# Designing a minibinder against a PEP-CTERM/exosortase system-associated acyltransferase

The starting design is a 69-residue minibinder that rests two helices and a tail against a PEP-CTERM/exosortase system-associated acyltransferase from Betaproteobacteria.

Target: METTYFRFDEVKEGTPAYERYLAARHEVFCEELHRVDPTGLMASNGQAIETDRYDCHSRHFLATHKETGSVAGFARVILPSEMGLNVTPRYVIDDPLPYPGATADRIGEISRMAIAARYRRRHSDQGKPAHGDPESEMLRKPDGFRRHQPELVLGMYREIYRLCREVGIDYCVAAMDNLFSRTLTSLGFPFVAIGPVNEQVAPPRRVYLISATEMERSLGAREADVLRFMQAWKESGEAT

Starting binder: SLAEKFEEHAEKALQELREKEFPDLVEKAKEKAKEKGIELTQEEAEEIVDKQFENARSAFKDRGEYSAV

The two are predicted to dock like this:
């Protein structure tokens, strides 16, 4: 699907777009954030890539800026499988879960979600022009890229939601910071904590669970325009 | 625009959380440090909590850090 400035595509193994996605994962999680150890693997074009054992049981999304073709963001949804979820060996998860219908076959995991650095707004970098190269010249137009970050984030949420409804995943989990999850809950995304904080990860996080049905109700009550945006694929003749 | 309204609502929500919970979060930071044998000053504990709010604000803007070990 598309927004005004971004195009959102599911990317499949064996395509050039998939290699771009894996290279973007390496850039953000290995090089920028130092959250994932480098794999040493390379794409066909020689770029370093990041992969893990959950990728073969996952669906993957790439956001690109329509005018420039640059990578703007990405996300992964790990589907139910015998491989399990990325959070399970890393976090304590409550039993029972707060919803009777939250069975393992109905739960996906949102992971490897990021916005490319050029599309992120840093409070210290607001309004700074870039210098000297063509890509930096595009960034000298702050309204073109950095203003569109919320559009990019909402577009990513819509792609994940559409996928979950398509494949029959009624719940998602994610490892999240507490203040971030509470802020999203205030905005109509009703994340529920389902485990203690893991102090051994940086930053400290815990697992949250979101129900698609409760999200629809909460957004409908608090952010009806956001719910309409999230469901727009139904009107575009997402004919089945 | 929808995206601008959403960001404004997000900033407002985060500010309201700060106004409501900053003192309690500061005391929790002191308690956590004390469990590890570290005595934080008020200013040190406030700096820790300020960083937590900065991280949450960055998560709205960059979404980069929630899926890695």
């Amino acid at each position: 699907m598309e927004t005004t400035y971004f195009r959102f595509d599911e990317v499949k193994e064996g395509t050039p777009a998939y290699e771009r996605y894996l290279a973007a994962r390496h850039e953000v999680f290995c090089e920028e954030l130092h959250r994932v150890d480098p794999t040493g693997l390379m794409a066909s074009n020689g770029q370093a890539i990041e992969t893990d054992r959950y990728d073969c049981h996952s669906r993957h999304f790439l956001a690109t800026h329509k005018e420039t073709g640059s990578v703007a963001g990405f996300a992964r949804v790990i589907l139910p499988s015998e491989m399990g979820l990325n959070v399970t060996p890393r976090y304590v998860i409550d039993d029972p879960l707060p919803y009777p219908g939250a069975t393992a076959d109905r739960i996906g995991e949102i992971s490897r979600m990021a916005i490319a650095a050029r599309y992120r707004r840093r409070h210290s970098d607001q309004g700074k022009p870039a210098h000297g190269d063509p890509e930096s010249e595009m960034l000298r137009k702050p309204d073109g890229f950095r203003r569109h970050q919320p559009e990019l984030v909402l577009g990513m949420y819509r792609e994940i939601y559409r996928l979950c409804r398509e494949v029959g995943i009624d719940y998602c989990v994610a490892a999240m910071d507490n203040l971030f999850s509470r802020t999203l809950t205030s905005l109509g995304f009703p994340f529920v904590a389902i485990g203690p904080v893991n102090e051994q990860v940086a930053p400290p996080r815990r697992v949250y669970l979101i129900s698609a049905t409760e999200m629809e109700r909460s957004l409908g009550a608090r952010e009806a325009d956001v719910l309409r945006f999230m469901q727009a694929w139904k009107e575009s003749g997402e004919a089945t | 625009s929808l995206a601008e309204k959403f960001e404004e609502h997000a900033e407002k929500a985060l500010q309201e959380l700060r106004e409501k919970e900053f003192p309690d979060l500061v005391e929790k930071a002191k308690e956590k440090a004390k469990e590890k044998g570290i005595e934080l000053t008020q200013e040190e504990a406030e700096e820790i909590v300020d960083k937590q709010f900065e991280n949450a604000r960055s998560a709205f803007k960059d979404r980069g850090e929630y899926s890695a070990v």

In helix 1, binder L2 and F6 meet a hydrophobic patch around target L154 and V226. Helix 2 covers target L179 and F180, and the tail reaches target S111 and R112. All structures and changes in binding described here are computed predictions, unchecked by experiment. Each mutant is compared with the parent sequence, the best design up to that point.

## 1. A3V/K61V

Q: Binder A3 touches target P150 and E151, and binder K61 makes a backbone hydrogen bond to target Q149. How does A3V/K61V fare?

A: It ranks lower and is dropped. The pose shifts, with V3 retaining only target E151 and V61 meeting target M113. The branched valines may fit the original pose poorly, but either could be responsible.

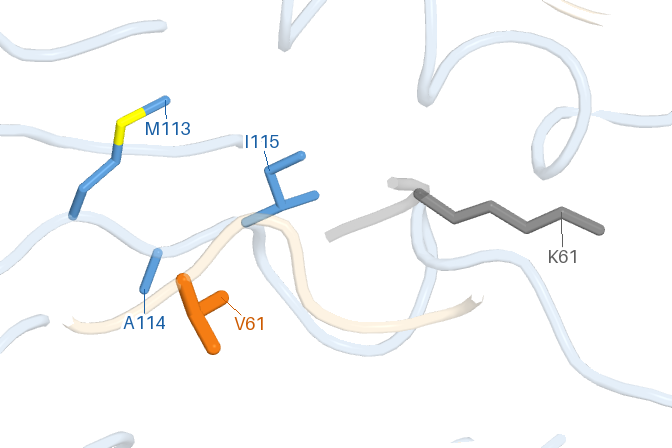
K61V near target M113, A114 and I115, with the old binder overlaid on the new pose (old side chain gray, new orange, target blue). The close-ups each come from a single predicted structure, whose polar contacts are dashed; the text counts only contacts that most of the models share.

## 2. F60S/Y66S

Q: Binder F60 lies against target F180 and L187, and binder Y66 against target D177 and F180. What does F60S/Y66S do?

A: The ranking hardly moves, so the parent sequence stays. In a shifted pose, S60 grazes target F180 and S66 has no lasting partner. Perhaps neither ring contributes much in this design.

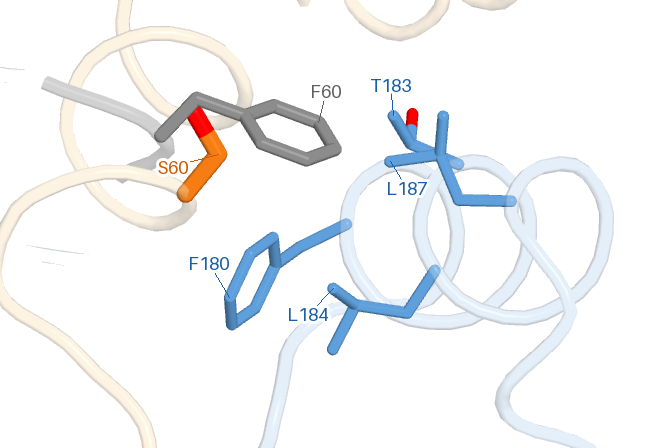
F60S beside target F180, T183, L184 and L187.

## 3. D62Y/Y66F

Q: Binder D62 brushes target R120 and Q149, while binder Y66 meets target D177 and F180. Where does D62Y/Y66F rank?

A: It ranks higher and becomes the parent sequence. Y62 lies along target R120, R121 and R122, with a backbone hydrogen bond to R120. F66 enters a target pocket lined by I110, M113, Y157, M176 and F180. Losing the hydroxyl plausibly eases burial there, although the replacements' contributions cannot be separated.

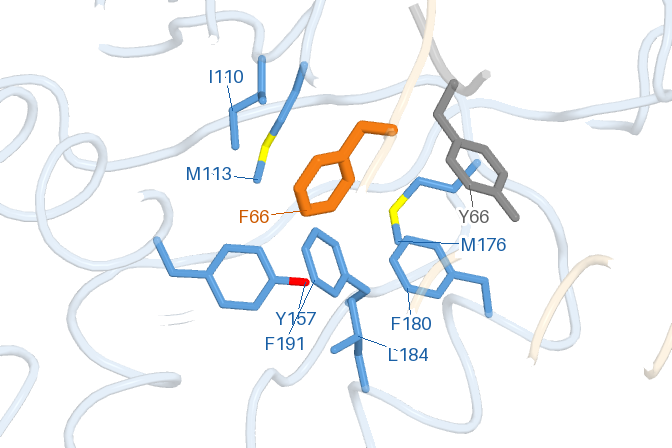
Y66F among target I110, M113, Y157, M176 and F180.

## 4. F66L

Q: Binder F66 occupies that pocket, also touching target A174 and L184. What follows from F66L?

A: This mutant ranks about level and is not kept. L66 holds on to target I110, M113, M176 and F180, suggesting that an aliphatic side chain can stand in for the ring.

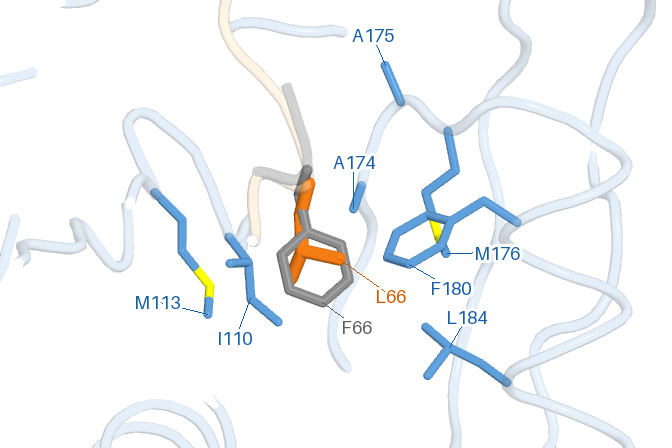
F66L among target I110, M113, M176 and F180.

## 5. E65Y

Q: Binder E65 forms a salt bridge with target R35. How does E65Y compare?

A: It ranks about the same, and E65 stays. Y65 only skims target M113 and F180. The lost salt bridge appears dispensable, as charge pairs competing with water often are.

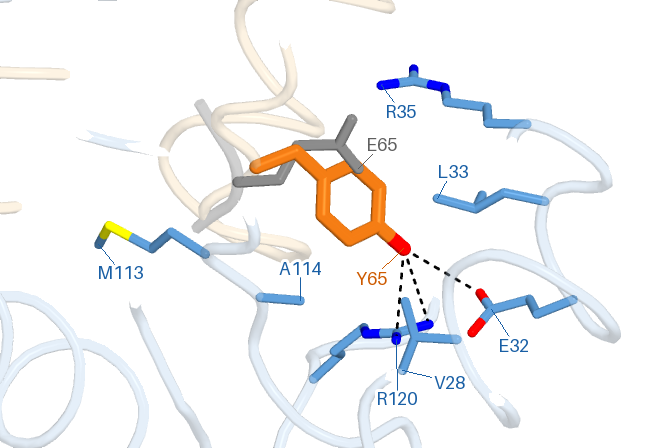
E65Y near target R35, M113 and A114.

## 6. S58N/F66L

Q: Binder S58 has no consistent target partner, and binder F66 fills the pocket around target M113. What about S58N/F66L?

A: The result is roughly a tie, leaving the parent sequence in place. N58 also finds no partner, while L66 touches target M113, Y157 and F180. Leucine again seems adequate.

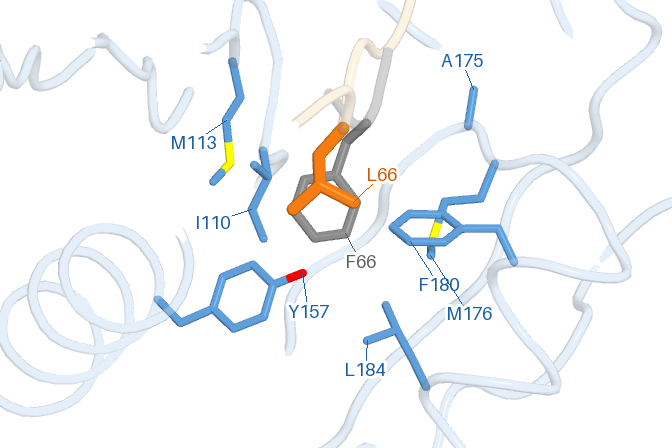
F66L with target M113, Y157 and F180.

## 7. A10F

Q: Binder A10 only just reaches target T183 and L187. What is the effect of A10F?

A: The mutant ranks higher and is carried forward. F10 spreads over target F180, T183, L184 and L187, taking over L184 and L187 from binder F60. The ring probably covers a largely hydrophobic helix face that alanine is too short to fill.

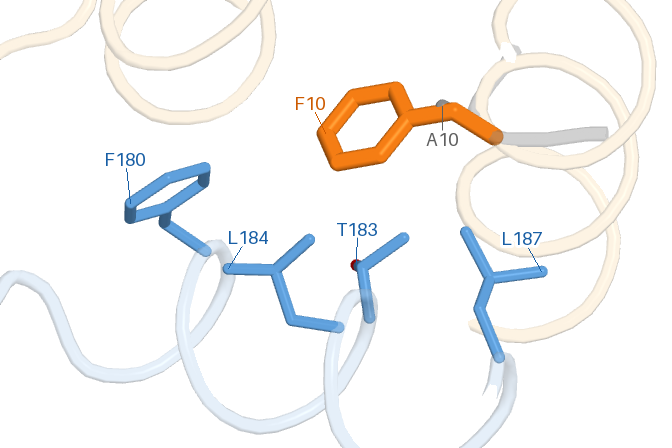
A10F against target F180, T183, L184 and L187.

## 8. H9R/E65T

Q: Binder H9 hydrogen-bonds to target E223, and binder E65 pairs with target R35. How does H9R/E65T rank?

A: About level, so neither replacement is adopted. R9 forms salt bridges with target E223 and D225, and T65 touches target M113 and A114. The charge pairs gained and lost may cancel, or simply matter little.

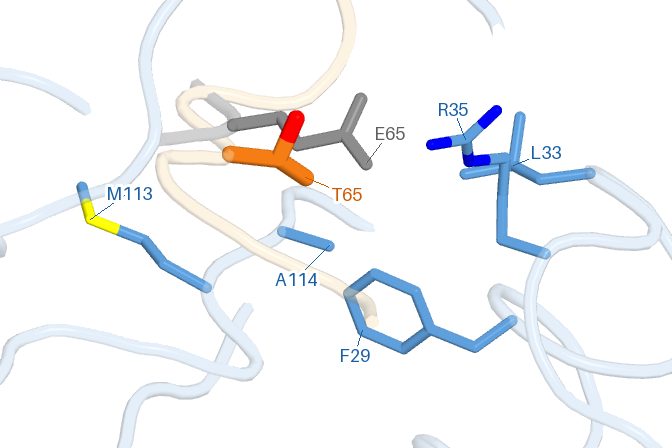
E65T near target R35, M113 and A114.

## 9. F53L/F66M

Q: Binder F53 rests on target L179, and binder F66 sits in the target's M113 pocket. What happens with F53L/F66M?

A: It ranks lower and is discarded. L53 still touches target L179, while M66 stays in the pocket, trading target F180 for A174. A smaller surface at position 53 or methionine's flexibility could be the cost; the contacts do not settle it.

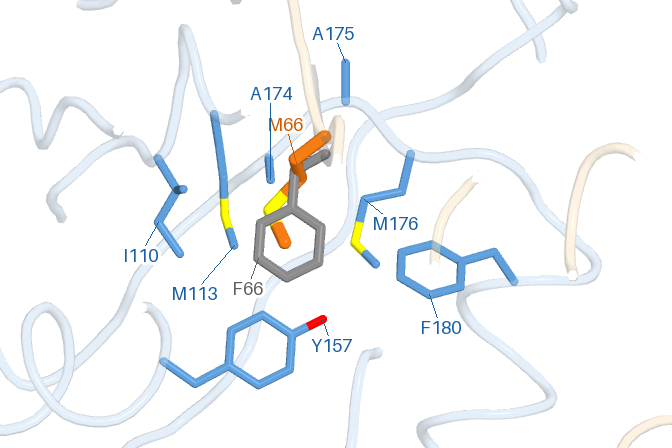
F66M among target I110, M113, Y157, A174 and M176.

## 10. L17Y/V69F

Q: Binder L17 contacts target L179 and R182. Binder V69 touches target R35 and makes a backbone hydrogen bond to target Y91. How does L17Y/V69F fare?

A: It ranks far lower and is set aside. The binder cannot be placed reliably, so there are no new contacts to interpret. Crowding by either ring is only a guess.

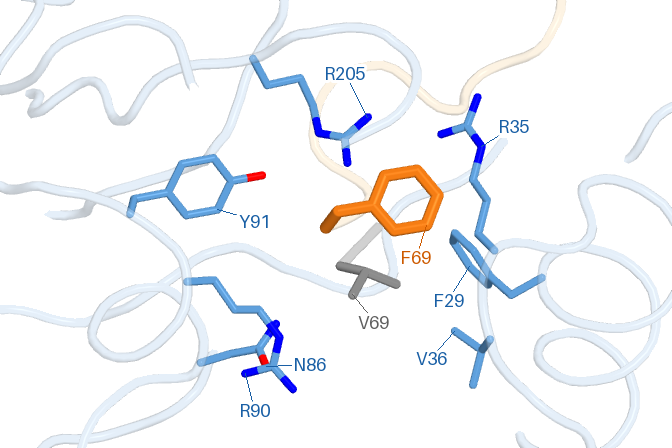
V69F with target R35, V36 and Y91.

## 11. A59I/F66V

Q: Binder A59 touches target F180, and binder F66 contacts target I110, M113, Y157, M176 and F180. What does A59I/F66V do?

A: It ranks higher, and both replacements join the parent sequence. I59 reaches target D177 as well as F180. V66 keeps target I110, M113 and M176 and adds a hydrogen bond between its backbone and M113's. Binder N55 also hydrogen-bonds to target D177. Valine may let the tail settle closer while isoleucine covers F180, but neither is tested alone.

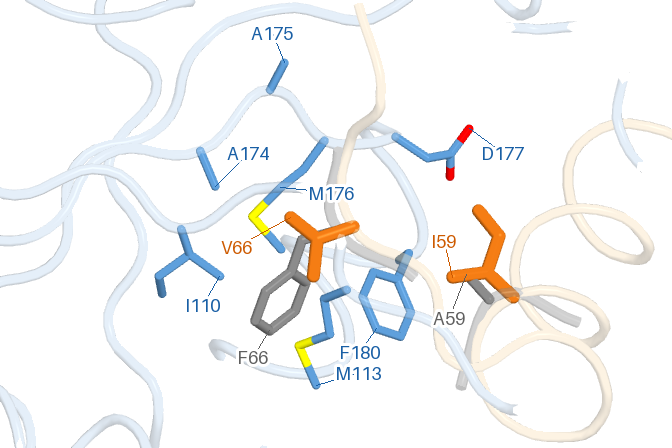
A59I and F66V with target I110, M113, M176, D177 and F180.

## 12. H9D

Q: Binder H9 touches and hydrogen-bonds to target E223. Where does H9D land?

A: Its rank is essentially unchanged, and H9 stays. D9 puts a negative charge beside target E223, but binder K5 switches its salt bridge from target D225 to E223, possibly offsetting the repulsion.

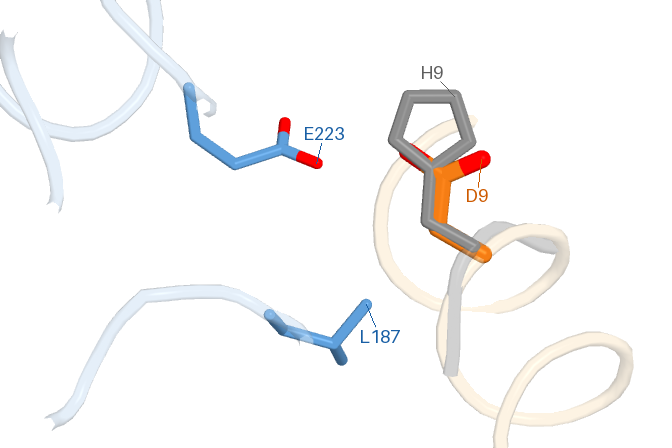
H9D near target L187 and E223.

## 13. Q52V/R63M

Q: Binder Q52 grazes target L179. Binder R63 sits near the similarly charged target R35 and shares a backbone hydrogen bond with target I115. What comes of Q52V/R63M?

A: This mutant ranks far lower and is rejected. V52 still grazes target L179, while M63 lies against target M113, I115, V153 and Y157 without the backbone bond. Binder E7 and N55 lose their links to target R121 and D177, respectively. These polar losses may outweigh the added packing, though either replacement could be at fault.

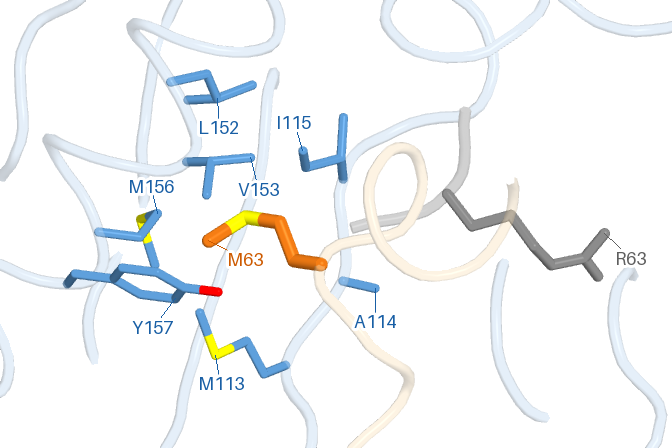
R63M near target M113, I115, V153 and Y157, with the old binder overlaid on the new pose.

## 14. F10T/E54H

Q: Binder F10 covers target F180, T183, L184 and L187, and binder E54 brushes target H123. How does F10T/E54H compare?

A: It ranks lower, so the parent sequence stands. T10 retains only target L187, and H54 makes no lasting contact. Given the A10F result, losing the ring is the likelier cause.

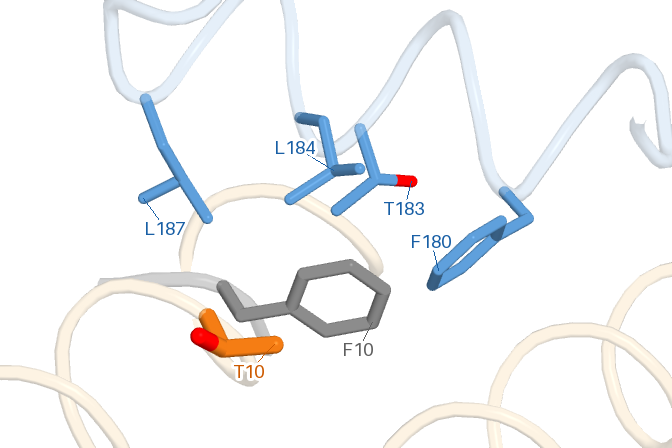
F10T beside target F180, T183, L184 and L187.

## 15. F53Q

Q: Binder F53 lies against target L179. What is the effect of F53Q?

A: The mutant ranks far lower, and F53 stays. Q53 still reaches target L179, but a polar amide probably suits that leucine poorly. Contacts made by binder L14 and L17 also rearrange, so the ring may help position the helices.

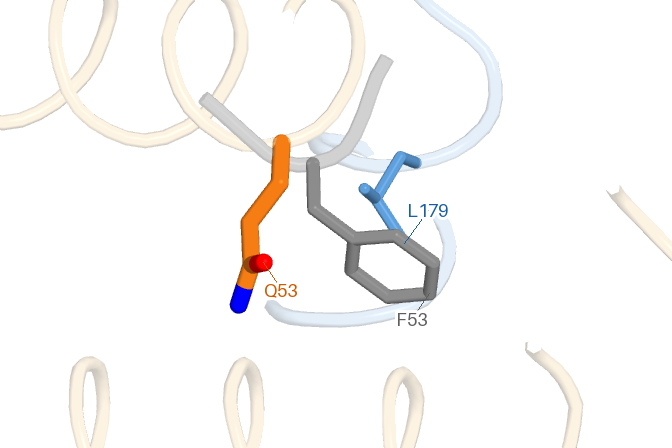
F53Q beside target L179.

## 16. E54D/V69L

Q: Binder E54 lightly touches target H123, and binder V69 now skims a target surface including R35 and Y91. What does E54D/V69L change?

A: It ranks about level and is not kept. D54 has no steady partner, while L69 meets target V36 and makes a backbone hydrogen bond to target Y91. Binder Y62 loses target R122 and H123, perhaps cancelling those gains.

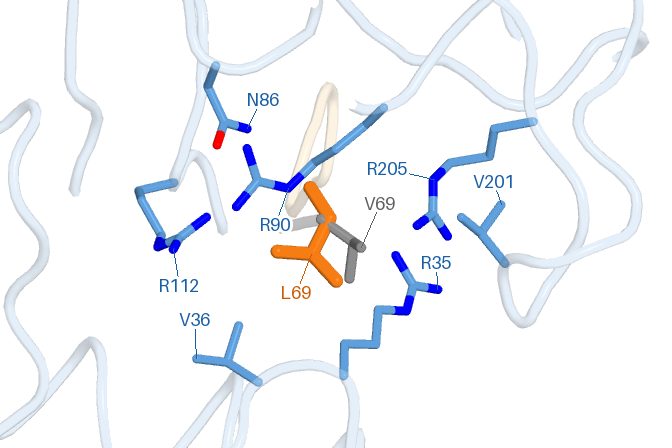
V69L near target R35, V36 and R112.

## What the predictions favor

The best design carries A10F/A59I/D62Y/Y66V and ranks far higher than the start, with a confidently predicted interface.

Final binder: SLAEKFEEHFEKALQELREKEFPDLVEKAKEKAKEKGIELTQEEAEEIVDKQFENARSIFKYRGEVSAV

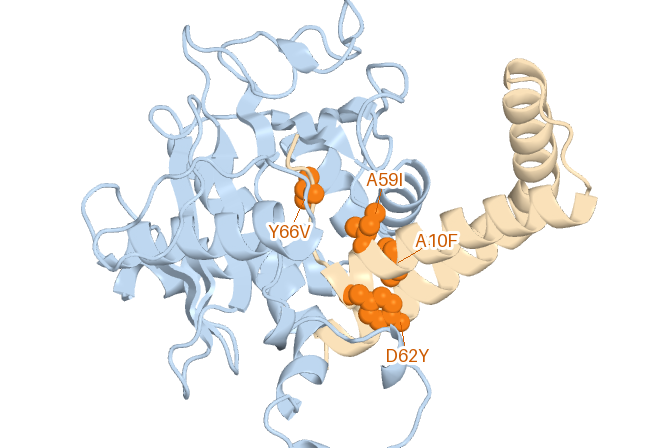
The final complex, with the target pale blue, the binder pale orange and side chains that differ from the start as orange spheres.

The predictions favor hydrophobic coverage of the target helix from L179 to L187, with phenylalanines at binder positions 10 and 53. Binder L2 and F6 cover the neighboring patch, though neither is varied.

Binder position 66 suits a nonpolar side chain in the pocket formed by target I110, M113 and M176. Phenylalanine and leucine are comparable, and valine ranks higher when paired with binder I59. Tyrosine at binder position 62, along target R121 to H123, is also favored, though tested only in a pair. Backbone hydrogen bonds to target R112, M113 and I115 appear worth preserving.

Binder positions 9 and 65 tolerate changes of charge. The predictions argue against a polar residue at binder position 53 or a small one at 10, and against the combinations A3V/K61V, F53L/F66M and especially L17Y/V69F and Q52V/R63M.